Client: An aspartate sits midway along the strand that my minibinder is modelled to pair with. The target is the gliding motility lipoprotein GldH, from Bacteroidota.

Target sequence: MHHKLLPVLTACILFLSSCGYHAVYDRNVSIQHSLWYKDEAAHFEIDIEDTLATYDFFINLRNSTDYRFNNLYLFMTTKFPNGNLTCDTIECVLADNEGKWLGKGWGHLKENEILLNQSMVFPLRGKYEFWIQQAMRADTLKGIANVGLRIVKVTE

Starting binder: MKKRRYLGPFGERADVEIEPDGVTFRIYAETPLVRMESSIRLSYDRELLRLFLENLGIEDPAEAAEALLREAEEQ

Structure prediction before any mutation:
């Protein structure tokens, strides 16, 4: 076989070395017309096989510059593979005390990646489900375009 | 019996409540961008308790899990 190197093989080697770092889960749900009803939950699910690895857990939020508050309260319900349920109340800060948006972007949408847990372990192997609802006092919340969940496997 | 454990770089703490049919953990965490209050009720499953205690950074999670199981039996 002729040994002349192929650029494709070199690219594959470089690609393999970068595959040790990426999200194992990254899903976003669009809130239709940015009108988030109180009883409307964004649903996410992931199968976890590795209960020895550690993970970083993020909520992704995209807010419009028309959003009226500096913060966003969320309820997150988690169903474990064994059927156990948890409920988390989460306050996310989206703007500073002067009203400056903390999210990234120079348009009308600001992107926020909110670290919830660092170097956590999933205690059970199997399917986890998450439901995220807005927990502001309004029945309909205006100005949140997307809510998402991002999970990154962290070697250690 | 309640135990408080200060864990992690974000000022995490956990309160533990031992009840006849399970144990409830209340976890409080705060960073500049997030304030989170979590409540989870776990059954008296030894391996589940051990793994959850490991997540909290408890030294010797296996022994801590056994201690919770023993205290539950004393109720």
């Amino acid at each position: 076989m002729h040994h002349k190197l192929l650029p494709v093989l070199t690219a594959c080697i470089l690609f393999l070395s970068s595959c040790g770092y990426h999200a194992v889960y990254d899903r976003n749900v669009s809130i239709q017309h940015s009108l988030w009803y109180k009883d409307e939950a964004a649903h996410f699910e992931i199968d976890i096989e590795d209960t020895l690895a550690t993970y970083d857990f993020f909520i992704n939020l995209r807010n419009s510059t028309d959003y009226r508050f500096n913060n966003l309260y969320l309820f997150m319900t988690t169903k474990f593979p064994n059927g156990n349920l948890t409920c988390d109340t989460i306050e996310c800060v989206l703007a500073d005390n002067e009203g400056k948006w903390l999210g990234k972007g120079w348009g009308h949408l600001k992107e926020n990646e909110i670290l919830l847990n660092q170097s956590m372990v999933f205690p059970l192997r199997g399917k986890y489900e998450f439901w995220i609802q807005q927990a502001m006092r309004a029945d309909t919340l205006k100005g949140i375009a997307n809510v998402g969940l991002r999970i990154v496997k962290v070697t250690e | 019996m309640k135990k408080r454990r200060y864990l992690g770089p974000f000022g995490e703490r956990a309160d533990v409540e031992i009840e006849p049919d399970g144990v409830t953990f209340r976890i409080y965490a705060e960073t500049p961008l997030v304030r989170m209050e979590s409540s989870i009720r776990l059954s008296y499953d030894r391996e589940l308790l051990r793994l959850f205690l490991e997540n909290l950074g408890i030294e010797d999670p296996a022994e801590a899990a056994e201690a919770l199981l023993r205290e539950a039996e004393e109720q």

How do they fit together?

Consultant: That aspartate is the target's Asp88, which hydrogen-bonds with binder Ser38. Around it, the binder's fourth strand and the preceding loop pair backbone to backbone with target Cys87, Thr89, Glu91 and Val93. The binder's first helix lies against a target loop carrying Val121, Pro123 and Leu124. All structures and effects here are a structural model's predictions, likely but unverified.

Client: With the starting binder as the reference, what does p.Ala29Arg do on the third strand?

Consultant: The modelled interface improves. Alanine has no lasting contact with the target, whereas the longer arginine reaches the backbone of target Leu116 and donates a hydrogen bond. Binder Met36 also comes to rest against target Asp88. Both plausibly help, and this variant becomes the reference.

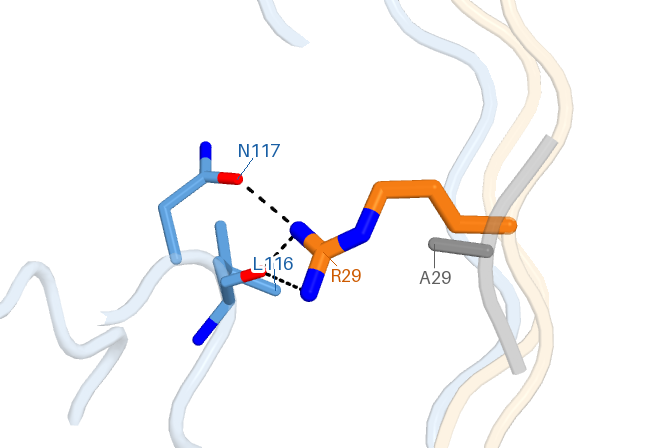
The p.Ala29Arg edit beside target Leu116 and Asn117, with the old side chain gray, the new one orange and target residues blue. Only one of the repeated predictions is pictured each time, with dashes for its possible hydrogen bonds; some don't hold up in repeat predictions, and the text doesn't count them.

Client: What about p.Leu48Lys, in the first helix?

Consultant: Predicted binding is much weaker. Leucine lies against target Pro123 and Leu124, and with lysine the binder has no reliable placement. A charge is probably ill suited to that nonpolar patch, so leucine stays.

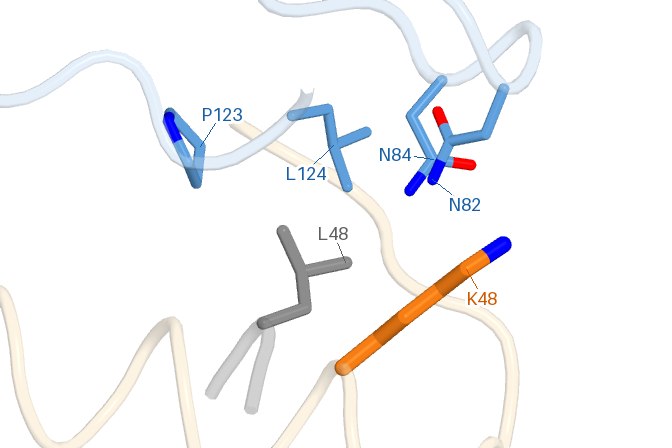
The p.Leu48Lys edit with target Asn82, Asn84, Pro123 and Leu124.

Client: And p.Ser38Asn, on the fourth strand?

Consultant: The modelled interface deteriorates sharply. Serine hydrogen-bonds to target Asp88, while the asparagine variant yields no trustworthy arrangement of the complex. Asparagine can donate hydrogen bonds too, so its greater size or different geometry may be the trouble.

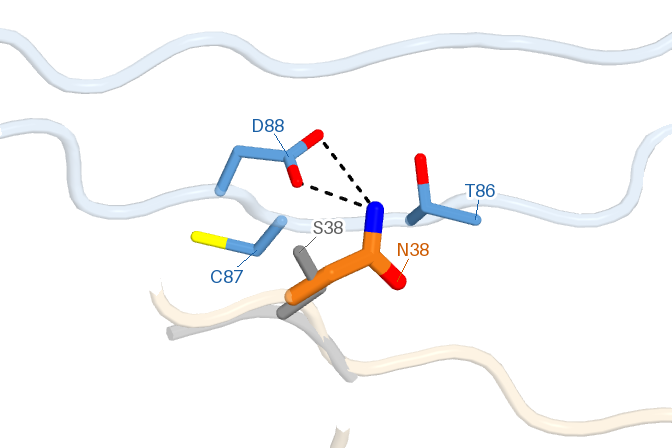
The p.Ser38Asn edit with target Thr86, Cys87 and Asp88.

Client: How does p.Arg35Lys fare, on the same strand?

Consultant: Predicted binding is essentially unchanged. Arginine forms both a backbone hydrogen bond and a salt bridge with target Glu91. Lysine keeps the backbone bond and touches Glu91 without the bridge, which suggests the bridge adds little. The reference keeps arginine.

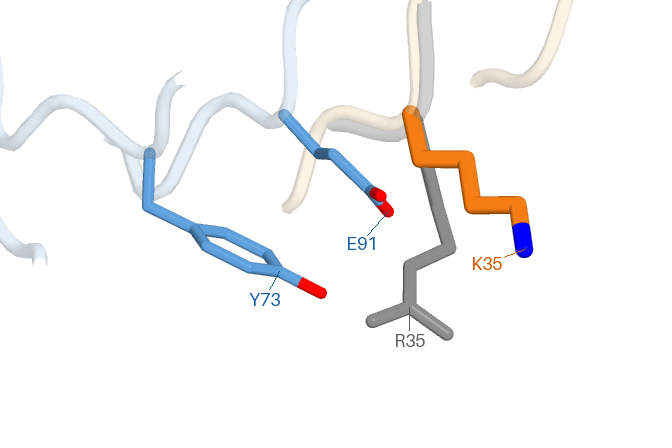
The p.Arg35Lys edit with target Tyr73 and Glu91.

Client: What happens with p.Asn55Ala, in the first helix?

Consultant: Predicted binding is stronger. Asparagine touches target Met120 and Val121 and hydrogen-bonds to the Val121 backbone; alanine sits against target Pro123 instead. Binder Phe52 gains contact with target Phe80 and Pro123, while binder Leu48 and Leu51 let go of that proline. A small nonpolar side chain seems to let the helix settle differently. This edit joins Arg29 in the reference.

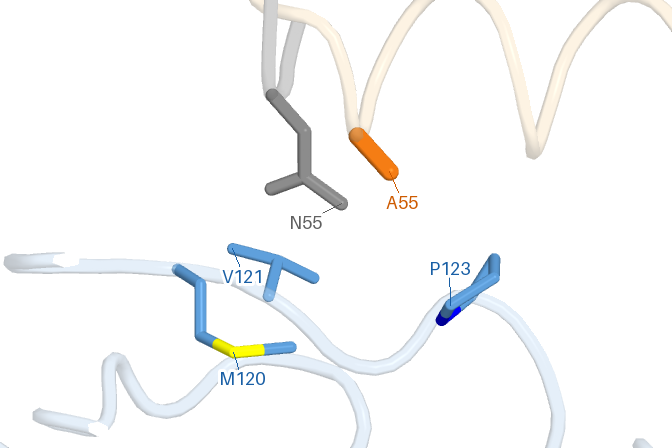
The p.Asn55Ala edit with target Met120, Val121 and Pro123.

Client: Suppose that reference takes the reversal p.Arg29Ala?

Consultant: The modelled interface deteriorates. Here arginine leans on target Asn117, and alanine finds no consistent partner. Binder Met36 also loses target Asp88, and binder Phe52 loses target Phe80 and Pro123. Arginine may help seat the binder more widely, and it is retained.

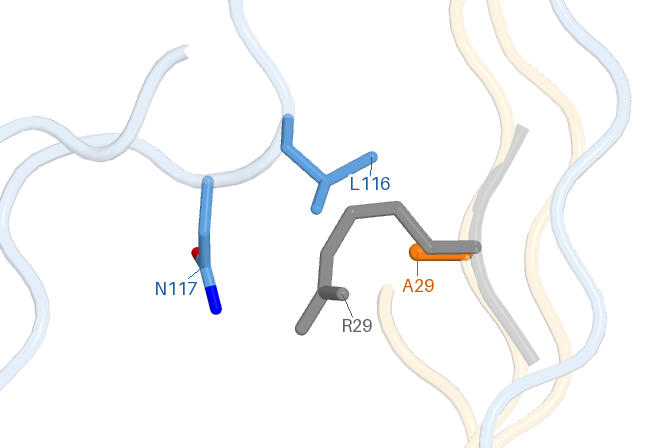
The p.Arg29Ala edit with target Leu116 and Asn117.

Client: What does p.Ala55Ile do in the helix?

Consultant: It gives weaker predicted binding. Isoleucine touches target Pro123 just as alanine does, but binder Phe52 loses its contact with that proline. The branched side chain may crowd its surroundings, so alanine remains.

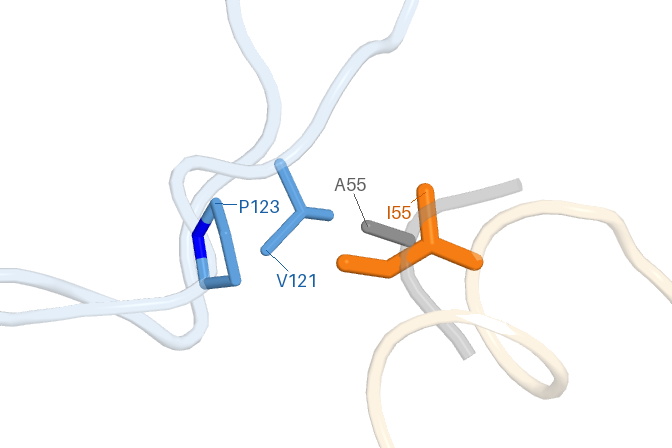
The p.Ala55Ile edit with target Val121 and Pro123.

Client: Back on the fourth strand, how about p.Ser38Val?

Consultant: Predicted binding is far weaker. Valine lacks the hydroxyl that serine offers target Asp88, and the binder can no longer be placed with confidence. Together with the asparagine result, this suggests the position needs both small size and a hydrogen bond donor.

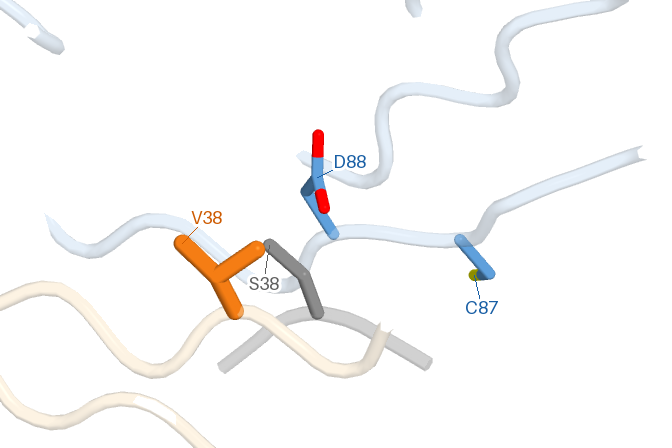
The p.Ser38Val edit with target Cys87 and Asp88.

Client: And p.Ala14Ile, on the second strand?

Consultant: The modelled interface improves greatly. Neither residue makes a persistent contact with the target, so the contacts don't explain it. Isoleucine generally favors strands and might steady the binder's own fold, but that is conjecture. The reference now carries Ile14, Arg29 and Ala55.

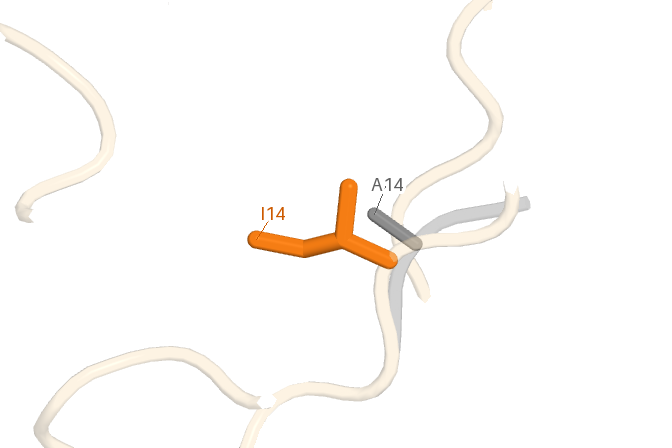
The p.Ala14Ile edit, with no target residue near enough to draw.

Client: In that background, what comes of the reversal p.Ala55Asn?

Consultant: The modelled interface deteriorates severely. Alanine now nestles against both target Val121 and Pro123. Asparagine trades that packing for a hydrogen bond to the Val121 backbone, and binder Phe10 loses target Ser119. The bond apparently cannot repay the lost nonpolar fit.

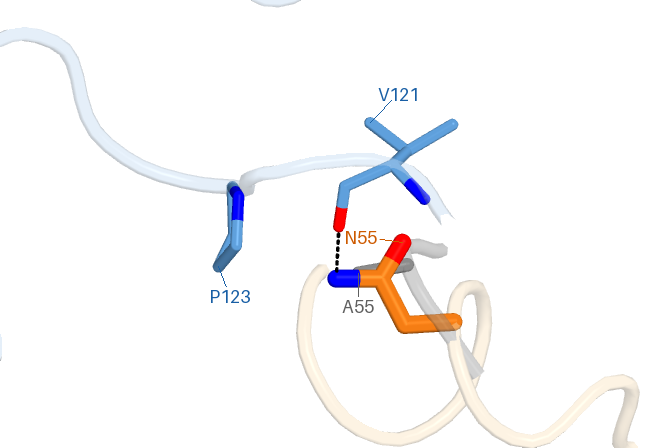
The p.Ala55Asn edit with target Val121 and Pro123.

Client: What about p.Ser39Glu, on the fourth strand?

Consultant: Predicted binding holds level. Both residues make the same backbone hydrogen bond with target Cys87. That bond needs no particular side chain, which probably explains the tolerance. Serine stays in the reference.

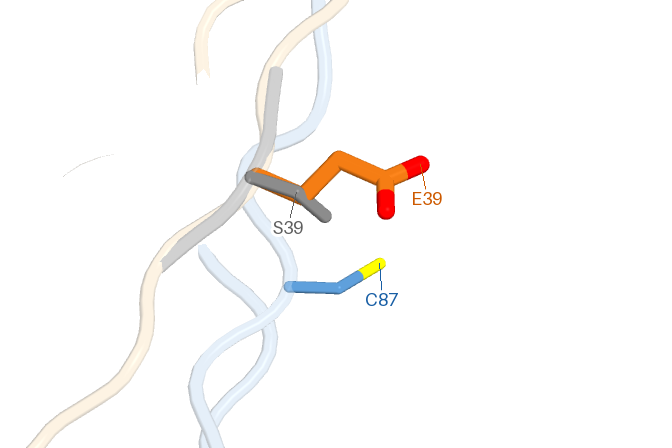
The p.Ser39Glu edit with target Cys87.

Client: How does the helix take p.Ala55Glu?

Consultant: Predicted binding becomes much weaker. Glutamate touches target Val121 and hydrogen-bonds to its backbone, but gives up alanine's contact with Pro123. Elsewhere, binder Phe10 loses target Ser119, binder Ile40 loses target Leu85, and binder Arg41 loses its backbone hydrogen bond to target Asn84. A larger, charged residue here may shift the whole binder, and alanine is kept.

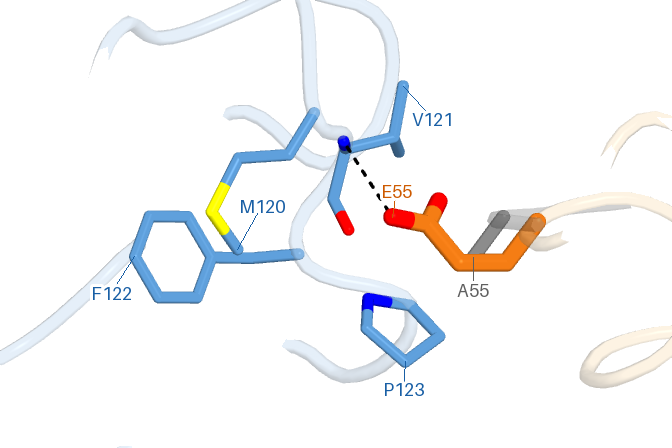
The p.Ala55Glu edit with target Met120, Val121, Phe122 and Pro123.

Client: What does the charge swap p.Glu37Arg do on the fourth strand?

Consultant: The modelled interface is about as good as before. The backbone hydrogen bond with target Thr89 persists, and arginine adds some packing against that threonine with no evident benefit. Charge seems to matter little here, and the reference keeps glutamate.

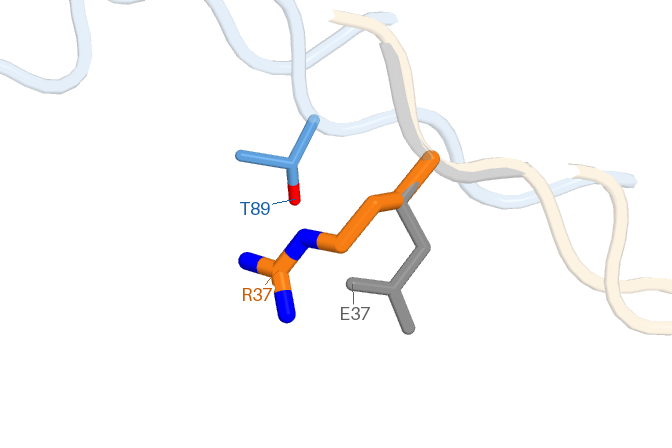
The p.Glu37Arg edit with target Thr89.

Client: And p.Leu42Gln, further along that strand?

Consultant: Predicted binding is weaker. Leucine only grazes target Asn84, whereas glutamine hydrogen-bonds to it, but binder Ile40 loses its contact with target Leu85. The new bond may come at the expense of neighboring nonpolar packing, so leucine remains.

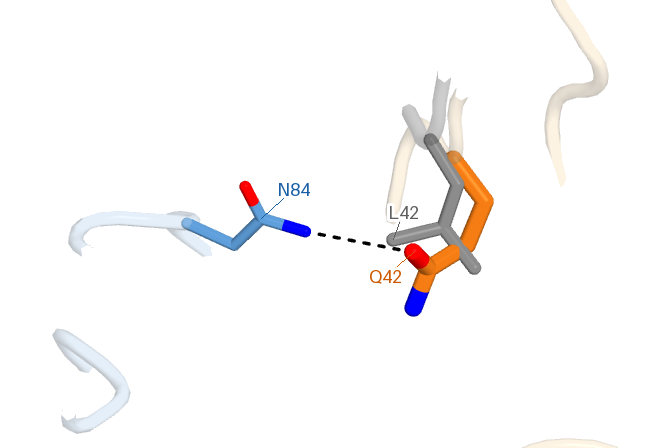
The p.Leu42Gln edit with target Asn84.

Client: What happens with p.Phe10Leu, in a binder loop?

Consultant: There is no appreciable change in predicted binding. Phenylalanine rests on target Gln118 and Ser119, while leucine reaches only Gln118. The serine contact looks dispensable, and the reference stays as it is.

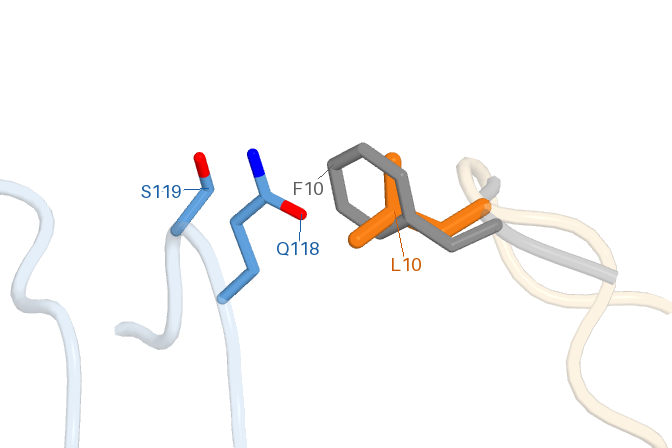
The p.Phe10Leu edit with target Gln118 and Ser119.

Client: And p.Phe10Thr, at the same position?

Consultant: Predicted binding is again about the same. The smaller, polar threonine holds neither of phenylalanine's contacts with target Gln118 and Ser119, so they probably contribute little. That also suggests the lost Ser119 contact is incidental in the Asn55 and Glu55 variants. Phenylalanine stays.

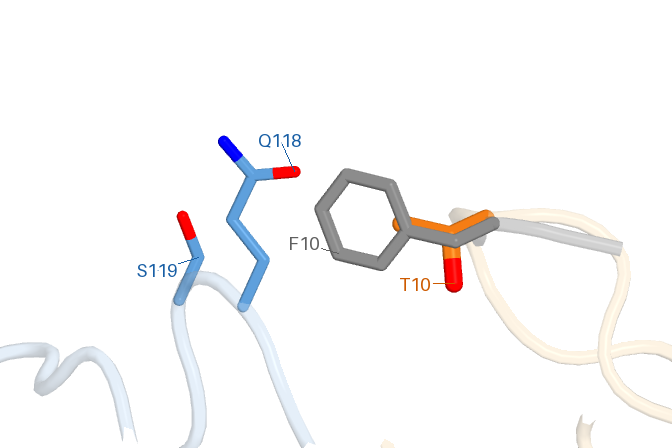
The p.Phe10Thr edit with target Gln118 and Ser119.

Client: Which design comes out best overall?

Consultant: It is p.Ala14Ile/p.Ala29Arg/p.Asn55Ala, with a confidently modelled interface and much stronger predicted binding than the starting binder.

Its sequence: MKKRRYLGPFGERIDVEIEPDGVTFRIYRETPLVRMESSIRLSYDRELLRLFLEALGIEDPAEAAEALLREAEEQ

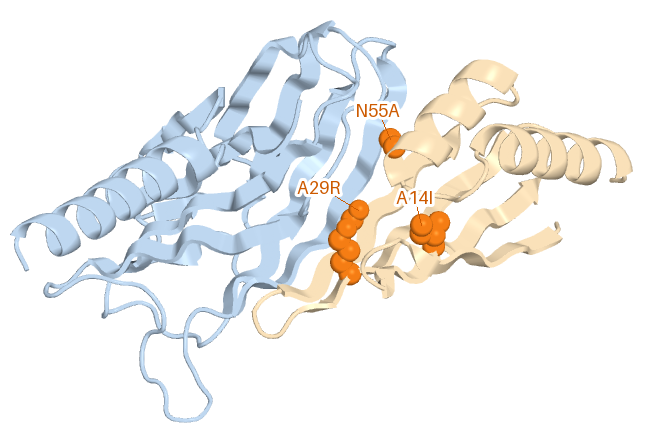
The whole final complex, with the target pale blue, the binder pale orange and the side chains changed by p.Ala14Ile/p.Ala29Arg/p.Asn55Ala as orange spheres.

Client: So what does this target want from a binder?

Consultant: The predictions favor strand pairing, with binder Leu33, Arg35, Glu37 and Ser39 bonding through their backbones to target Val93, Glu91, Thr89 and Cys87. The substitutions at binder positions 35, 37 and 39 are tolerated, as are those at loop position 10. Binder position 38 is far more selective, favoring serine opposite target Asp88.

Nonpolar packing surrounds that pairing: binder Val34 and Met36 meet target Leu116, Met36 also meets Ile90, and binder Ile40 covers target Phe80, Leu85 and Thr86. The predictions also favor a small alanine at binder position 55 against target Val121 and Pro123, a long arginine at 29 reaching target Asn117, and isoleucine at 14, away from the interface.

On the binder, they argue against asparagine or valine at 38, lysine at 48, glutamine at 42, and bulky or polar residues at 55. At both 42 and 55, variants that gain a hydrogen bond while losing nonpolar packing have weaker predicted binding.